# A helical minibinder on a Roadblock/LAMTOR2 domain

The starting design was a 66-residue, three-helix minibinder set against a Roadblock/LAMTOR2 domain-containing protein from the Asgard group.

Target: MDYSVEREKKRVAAMFDPSFEELQGKLRQIMEEASALAAGIRAWMLLSKEGLPISSAVPQGLEEAEIAAMAASILGVADLAAERMDQGILEEILMTNEKGLMIMKSAGEKAILVLAASKGMKTGLLVYAANTAAEKIAPLL

Starting design: HVSPENQRAFEEIARRLADGSPDAETRRRGRLILRLYRRAVREGDMPLVQILYLLLVNLIDYDARQ

Backbone model:
Amino acid sequence: MDYSVEREKKRVAAMFDPSFEELQGKLRQIMEEASALAAGIRAWMLLSKEGLPISSAVPQGLEEAEIAAMAASILGVADLAAERMDQGILEEILMTNEKGLMIMKSAGEKAILVLAASKGMKTGLLVYAANTAAEKIAPLL
Amino acid sequence: HVSPENQRAFEEIARRLADGSPDAETRRRGRLILRLYRRAVREGDMPLVQILYLLLVNLIDYDARQ
Repeated sequence: MDYSVEREKKRVAAMFDPSFEELQGKLRQIMEEASALAAGIRAWMLLSKEGLPISSAVPQGLEEAEIAAMAASILGVADLAAERMDQGILEEILMTNEKGLMIMKSAGEKAILVLAASKGMKTGLLVYAANTAAEKIAPLL
Repeated sequence: HVSPENQRAFEEIARRLADGSPDAETRRRGRLILRLYRRAVREGDMPLVQILYLLLVNLIDYDARQ
């Protein structure tokens, strides 16, 4: 890969400050704790409300940017549906799929948390893990 | 606050991706990042500014793989 790509990345990295590195560590720790609480969690992603990935741990072979864009699209339609039904602000979506469970949950005003879990995982545990993580993430952002 | 030098550098890089990348998804994300960055800086939302640094690094990497 060419020299200018690495120069640009280093230029942006130099803009970070120590509080940002602390934030990154806290976000990862929260998600490690959630994964320990609910062993069936196979992937997680934290994304901005605009559908851009902030931090994630997804299986190799999955495209983060594609998943984030799809999640944002789903949330946009769901938020509109909730508004149309006078249900207020979207808080979470639970998807039950052939091979697994997914949950999408607001984490404060700036972010959305997505978890993917194996089929055999209890739904209540997934919801609990997602709620707990989102509550810890929200004040950090 | 963001220094003028950092603001110019961030916007230069984001603009290159938004306007110059051959990849359409990269251009779309670059334009969004730039718009969010300008708003975040204007409003003094420093936590979001720090997140945008990570988003821009991620986009540089994404573009390089296309």

Binder helix 1 lay along target E8, R11 and M15, while helix 2 met the target loop bearing E50 and L52. Helix 3 bridged these regions, touching target V5, K9, V12, F16, F20, L52 and I54.

Structures and outcomes alike were computed, not measured, with each effect judged by comparing modelled interfaces. Each variant was built on the running best and compared with it, and swaps were carried forward only where stated. Residues belong to the binder unless marked as the target's.

## The target's first helix and the patch around F20

The first variant combined I13M and I51K. In helix 1, I13 had rested against target E8 and R11, and in helix 3, I51 had touched target I54. By the model, the pair was far less likely to bind. No reliable pose emerged. Placing a charge against a hydrophobic strand residue was a plausible cause, but the swaps were not tested separately.

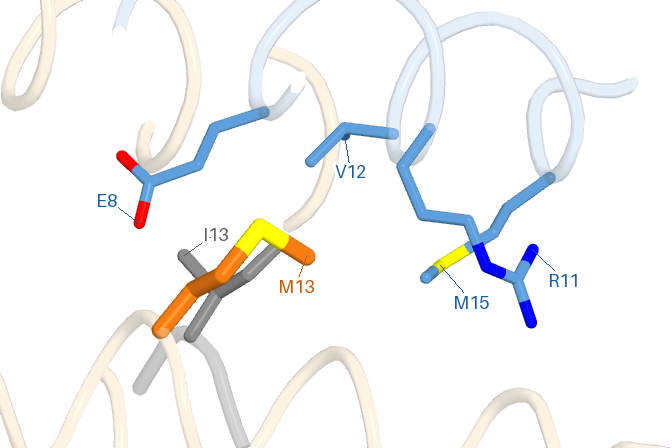
I13M is shown with the old side chain gray, the new one orange, and target E8, R11, V12 and M15 blue. Here and below, any dashes link polar atoms that lie close in one sampled model; only those that persist from model to model count as bonds in the text.

Next came P47L and D61E, at opposite ends of helix 3. P47 had only grazed target L141, while D61 had formed a salt bridge with target K9. The model found this variant more likely to bind, and it became the running best. L47 settled against target L141, E61 kept the bridge, and Q50 reached target D17. Added hydrophobic contact may have helped, though this variant alone could not apportion credit.

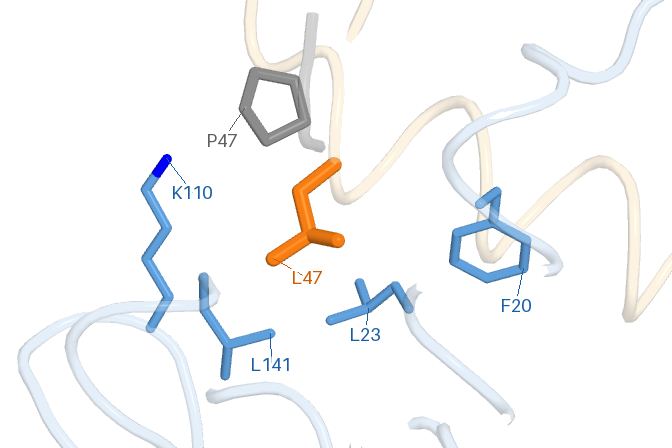
P47L is shown with target F20, L23, K110 and L141.

## The target's E50 loop and the interface rim

L32R replaced a helix 2 leucine that by then had no stable partner on the target. The result was predicted to be more likely to bind and was carried forward. R32 hydrogen-bonded to the backbone of target E50, suggesting that a long donor suited this polar loop better than a hydrocarbon.

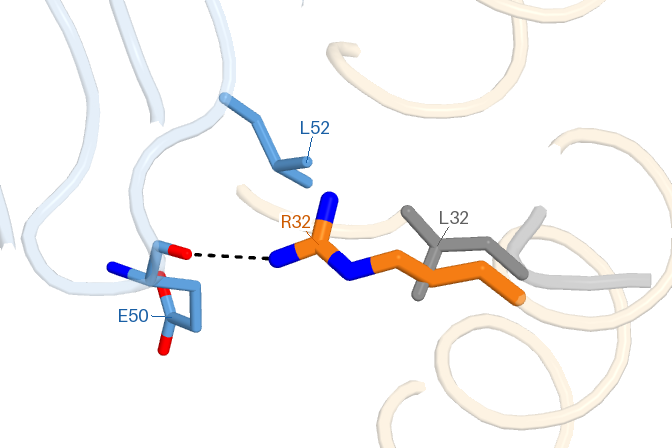
L32R is shown with target E50 and L52.

G20R changed a helix 1 glycine that made no lasting target contact. The modelled likelihood of binding stayed about the same. Arginine found no partner either, presumably being too far away.

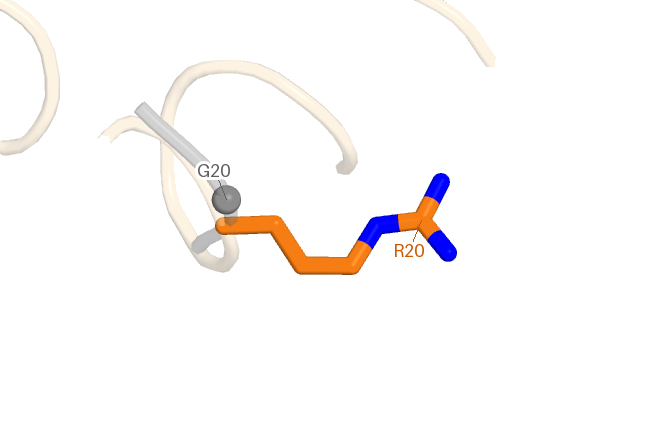
G20R is shown, with no target residue near enough to draw.

E61D restored the original aspartate where glutamate had been paired with target K9. By the model, it was about as likely to bind. The shorter acid made the same salt bridge, which pointed to P47L as the probable source of the earlier paired gain.

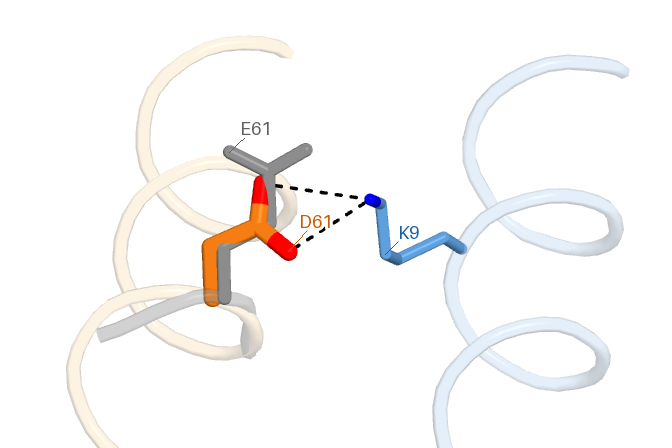
E61D is shown with target K9.

## Around target L52 and M15

L55I altered a helix 3 residue lying against target L52 and P53. Predicted binding was neither more nor less likely. Isoleucine kept target L52 and exchanged target P53 for I54, apparently an even trade of nonpolar contacts.

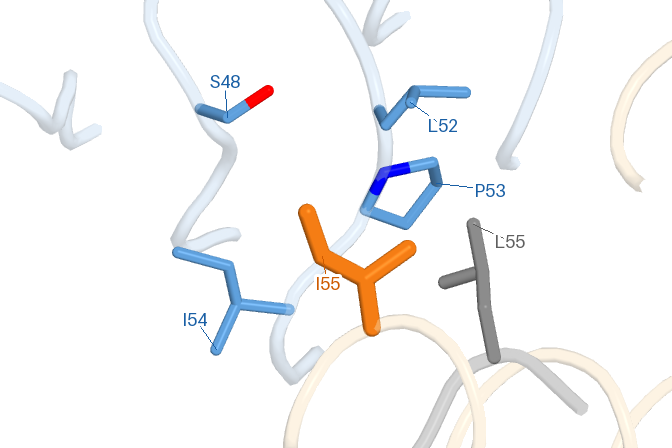
L55I is shown with target S48, L52, P53 and I54.

Y53F removed the hydroxyl from a ring that had leaned on target M15 and F16. The model rated it less likely to bind. The pose moved, and the ring now met target V12, F16 and F20, while F10 left target M15 and R39 lost its salt bridge to target E50. The hydroxyl may have kept the ring from sliding toward more hydrophobic surroundings.

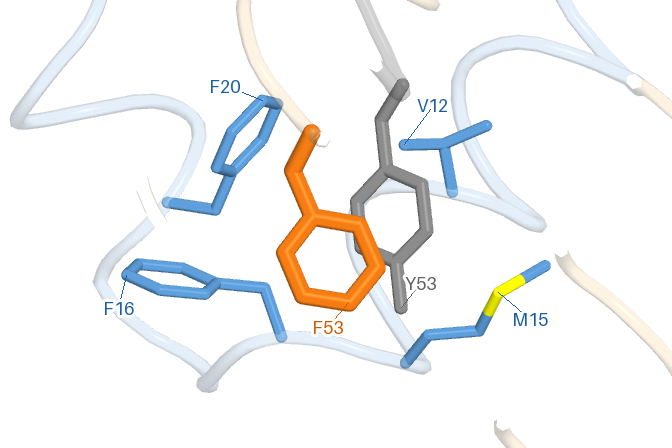
Y53F is shown with target V12, M15, F16 and F20.

N6Y enlarged a helix 1 residue that had touched target M15. The computed prospect of binding hardly moved. Tyrosine retained that contact and hydrogen-bonded to the backbone of target A14, a bond perhaps worth little at an edge where water competes.

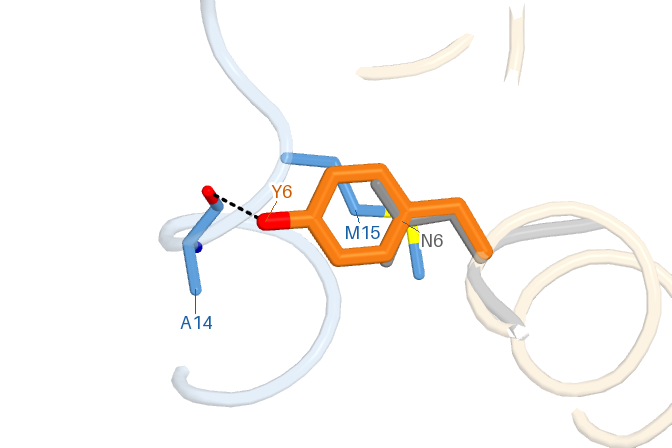
N6Y is shown with target A14 and M15.

## The charged face of the target's first helix

I60R put a charge where isoleucine had fitted against target V5, E8 and K9. This variant was far less likely to bind, by the model. R60 formed a salt bridge with target E8, but gave up target V5 and K9. E61 also parted from target K9, and L56 from target V12. The new ion pair apparently could not replace compact packing against the carbon stems of these charged residues.

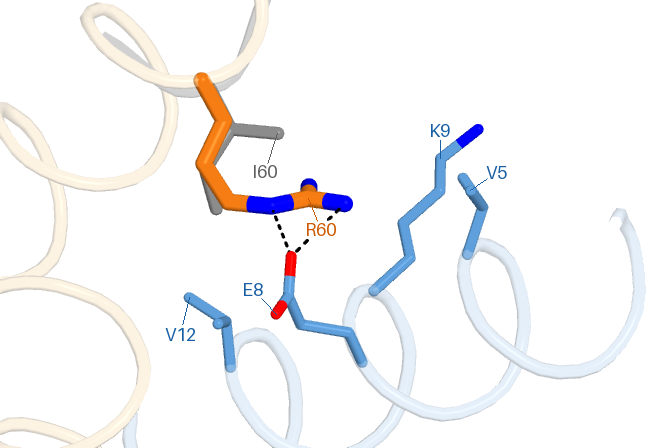
I60R is shown with target V5, E8, K9 and V12.

E12Y replaced a helix 1 glutamate that had been salt-bridged to target R11. The model judged binding about equally likely. Tyrosine made no persistent contact, so the bridge seemed dispensable, as exposed ion pairs often are.

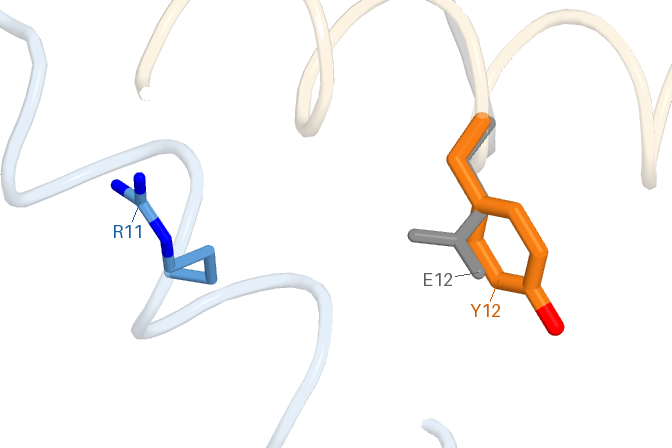
E12Y is shown with target R11.

## The target's L52–I54 segment

L55N introduced a polar amide where leucine had lain on target L52 and P53. By the model, this design was far more likely to bind, and it became the running best. Asparagine still packed against target L52 and added a hydrogen bond to the backbone of target P53, while Y62 reached target E63. Being close to leucine in size, it probably filled the same space while satisfying a carbonyl that neither leucine nor isoleucine could.

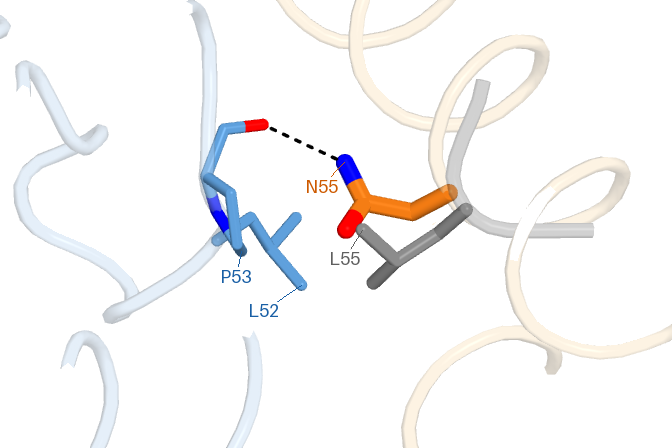
L55N is shown with target L52 and P53.

N55S then shortened the side chain that touched target L52 and bonded to target P53. Binding became far less likely in the prediction. Serine kept the hydrogen bond but lost the packing, and the bridge from R39 to target E50 was among other losses. The position seemed to reward packing and hydrogen bonding together.

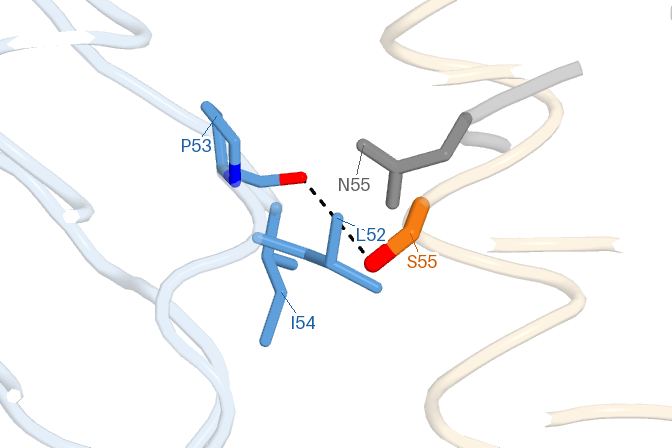
N55S is shown with target L52, P53 and I54.

## Target K9 and R11

E12V and E61Q together neutralized the acids paired with target R11 and K9, respectively. The variant was about as likely to bind as the running best, by the model. V12 had no regular partner and Q61 only brushed target K9, suggesting that neither bridge contributed much.

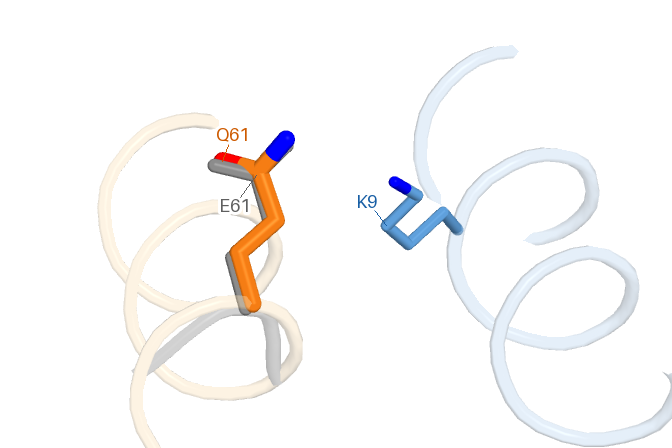
E61Q is shown with target K9.

E12A trimmed the partner of target R11 to a methyl group. The predicted chance of binding was essentially unchanged. Like tyrosine and valine, alanine made no sustained target contact, consistent with a tolerant rim position.

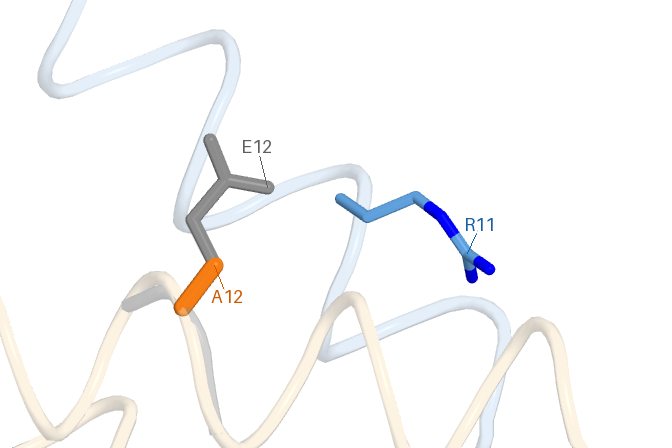
E12A is shown with target R11.

E61L placed a hydrocarbon where glutamate had both touched and salt-bridged target K9. The model saw binding as no more or less likely. Leucine still lay against the lysine, so a negative charge appeared optional here.

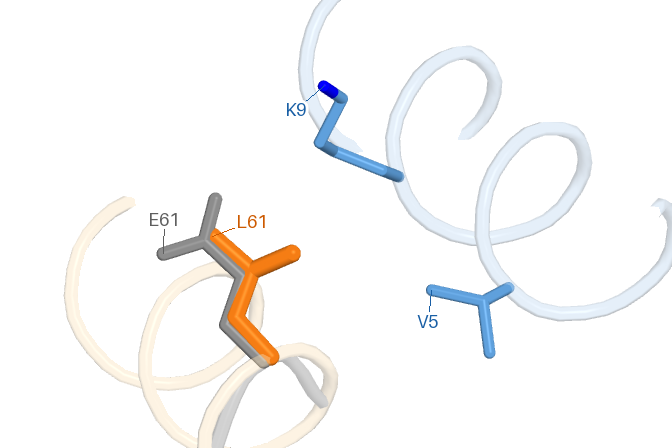
E61L is shown with target V5 and K9.

## The target's D17 and E50 loops

I13V and Q50V came together. I13 had touched target E8, while Q50 had lain across target F16, D17 and F20 and hydrogen-bonded to the backbone of that aspartate. The pair left the design less likely to bind, by the model. V13 kept its contact, but V50 held only the phenylalanines, and L47 and I51 lost touch with target F20. The losses around position 50 offered the likelier explanation, although neither swap was isolated.

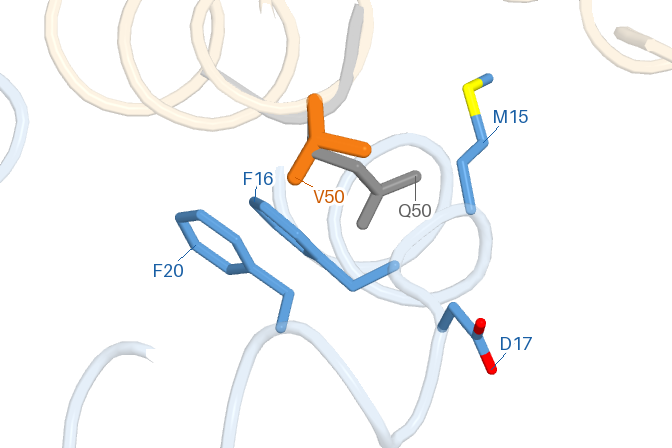
Q50V is shown with target M15, F16, D17 and F20.

L36F set an aromatic ring in helix 2, where leucine had met target E50 and L52. Binding remained about as likely in the model. Phenylalanine touched the same residues, so its extra bulk seemed to add little.

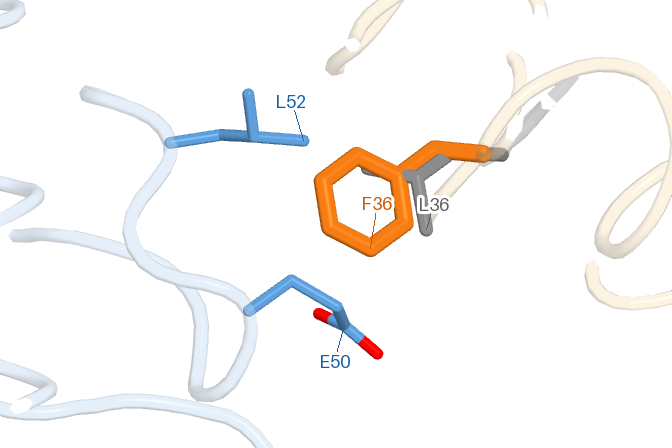
L36F is shown with target E50 and L52.

## The whole interface

The best design overall carried P47L, D61E, L32R and L55N. By the model, it was far more likely to bind than the starting design, and its interface was predicted with confidence.

Final design: HVSPENQRAFEEIARRLADGSPDAETRRRGRRILRLYRRAVREGDMLLVQILYLNLVNLIEYDARQ

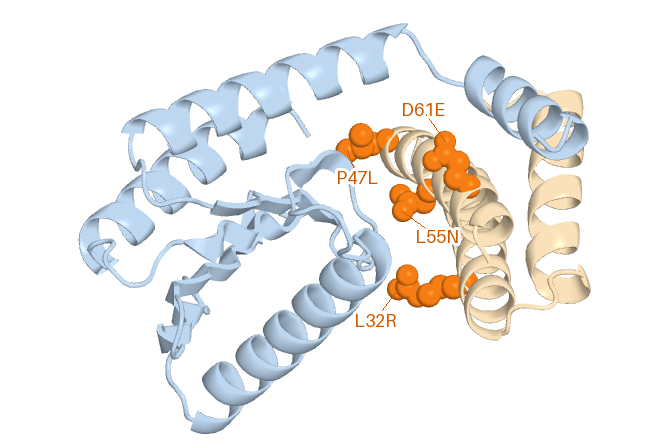
The final complex is shown with the target pale blue, the binder pale orange, and side chains that differ from the start as orange spheres.

The predictions favored an interface carried by helix 3. Position 55 did best with asparagine, which both packed against target L52 and bonded to the backbone of target P53. Tyrosine was preferred at 53 and hydrophobic isoleucine at 60. Paired swaps suggested, less firmly, leucine at 47, glutamine at 50 and a nonpolar residue at 51. From helix 2, the model favored a long donor at 32 that reached the backbone of target E50.

Positions 6, 12, 20, 36 and 61 tolerated the swaps tried, and salt bridges to target K9 and R11 appeared optional. The predictions argued against arginine at 60, serine at 55 and removal of the hydroxyl at 53, and probably against lysine at 51 and valine at 50. Overall, they favored side chains that bonded to the target's loop backbone while leaving the surrounding hydrophobic packing intact.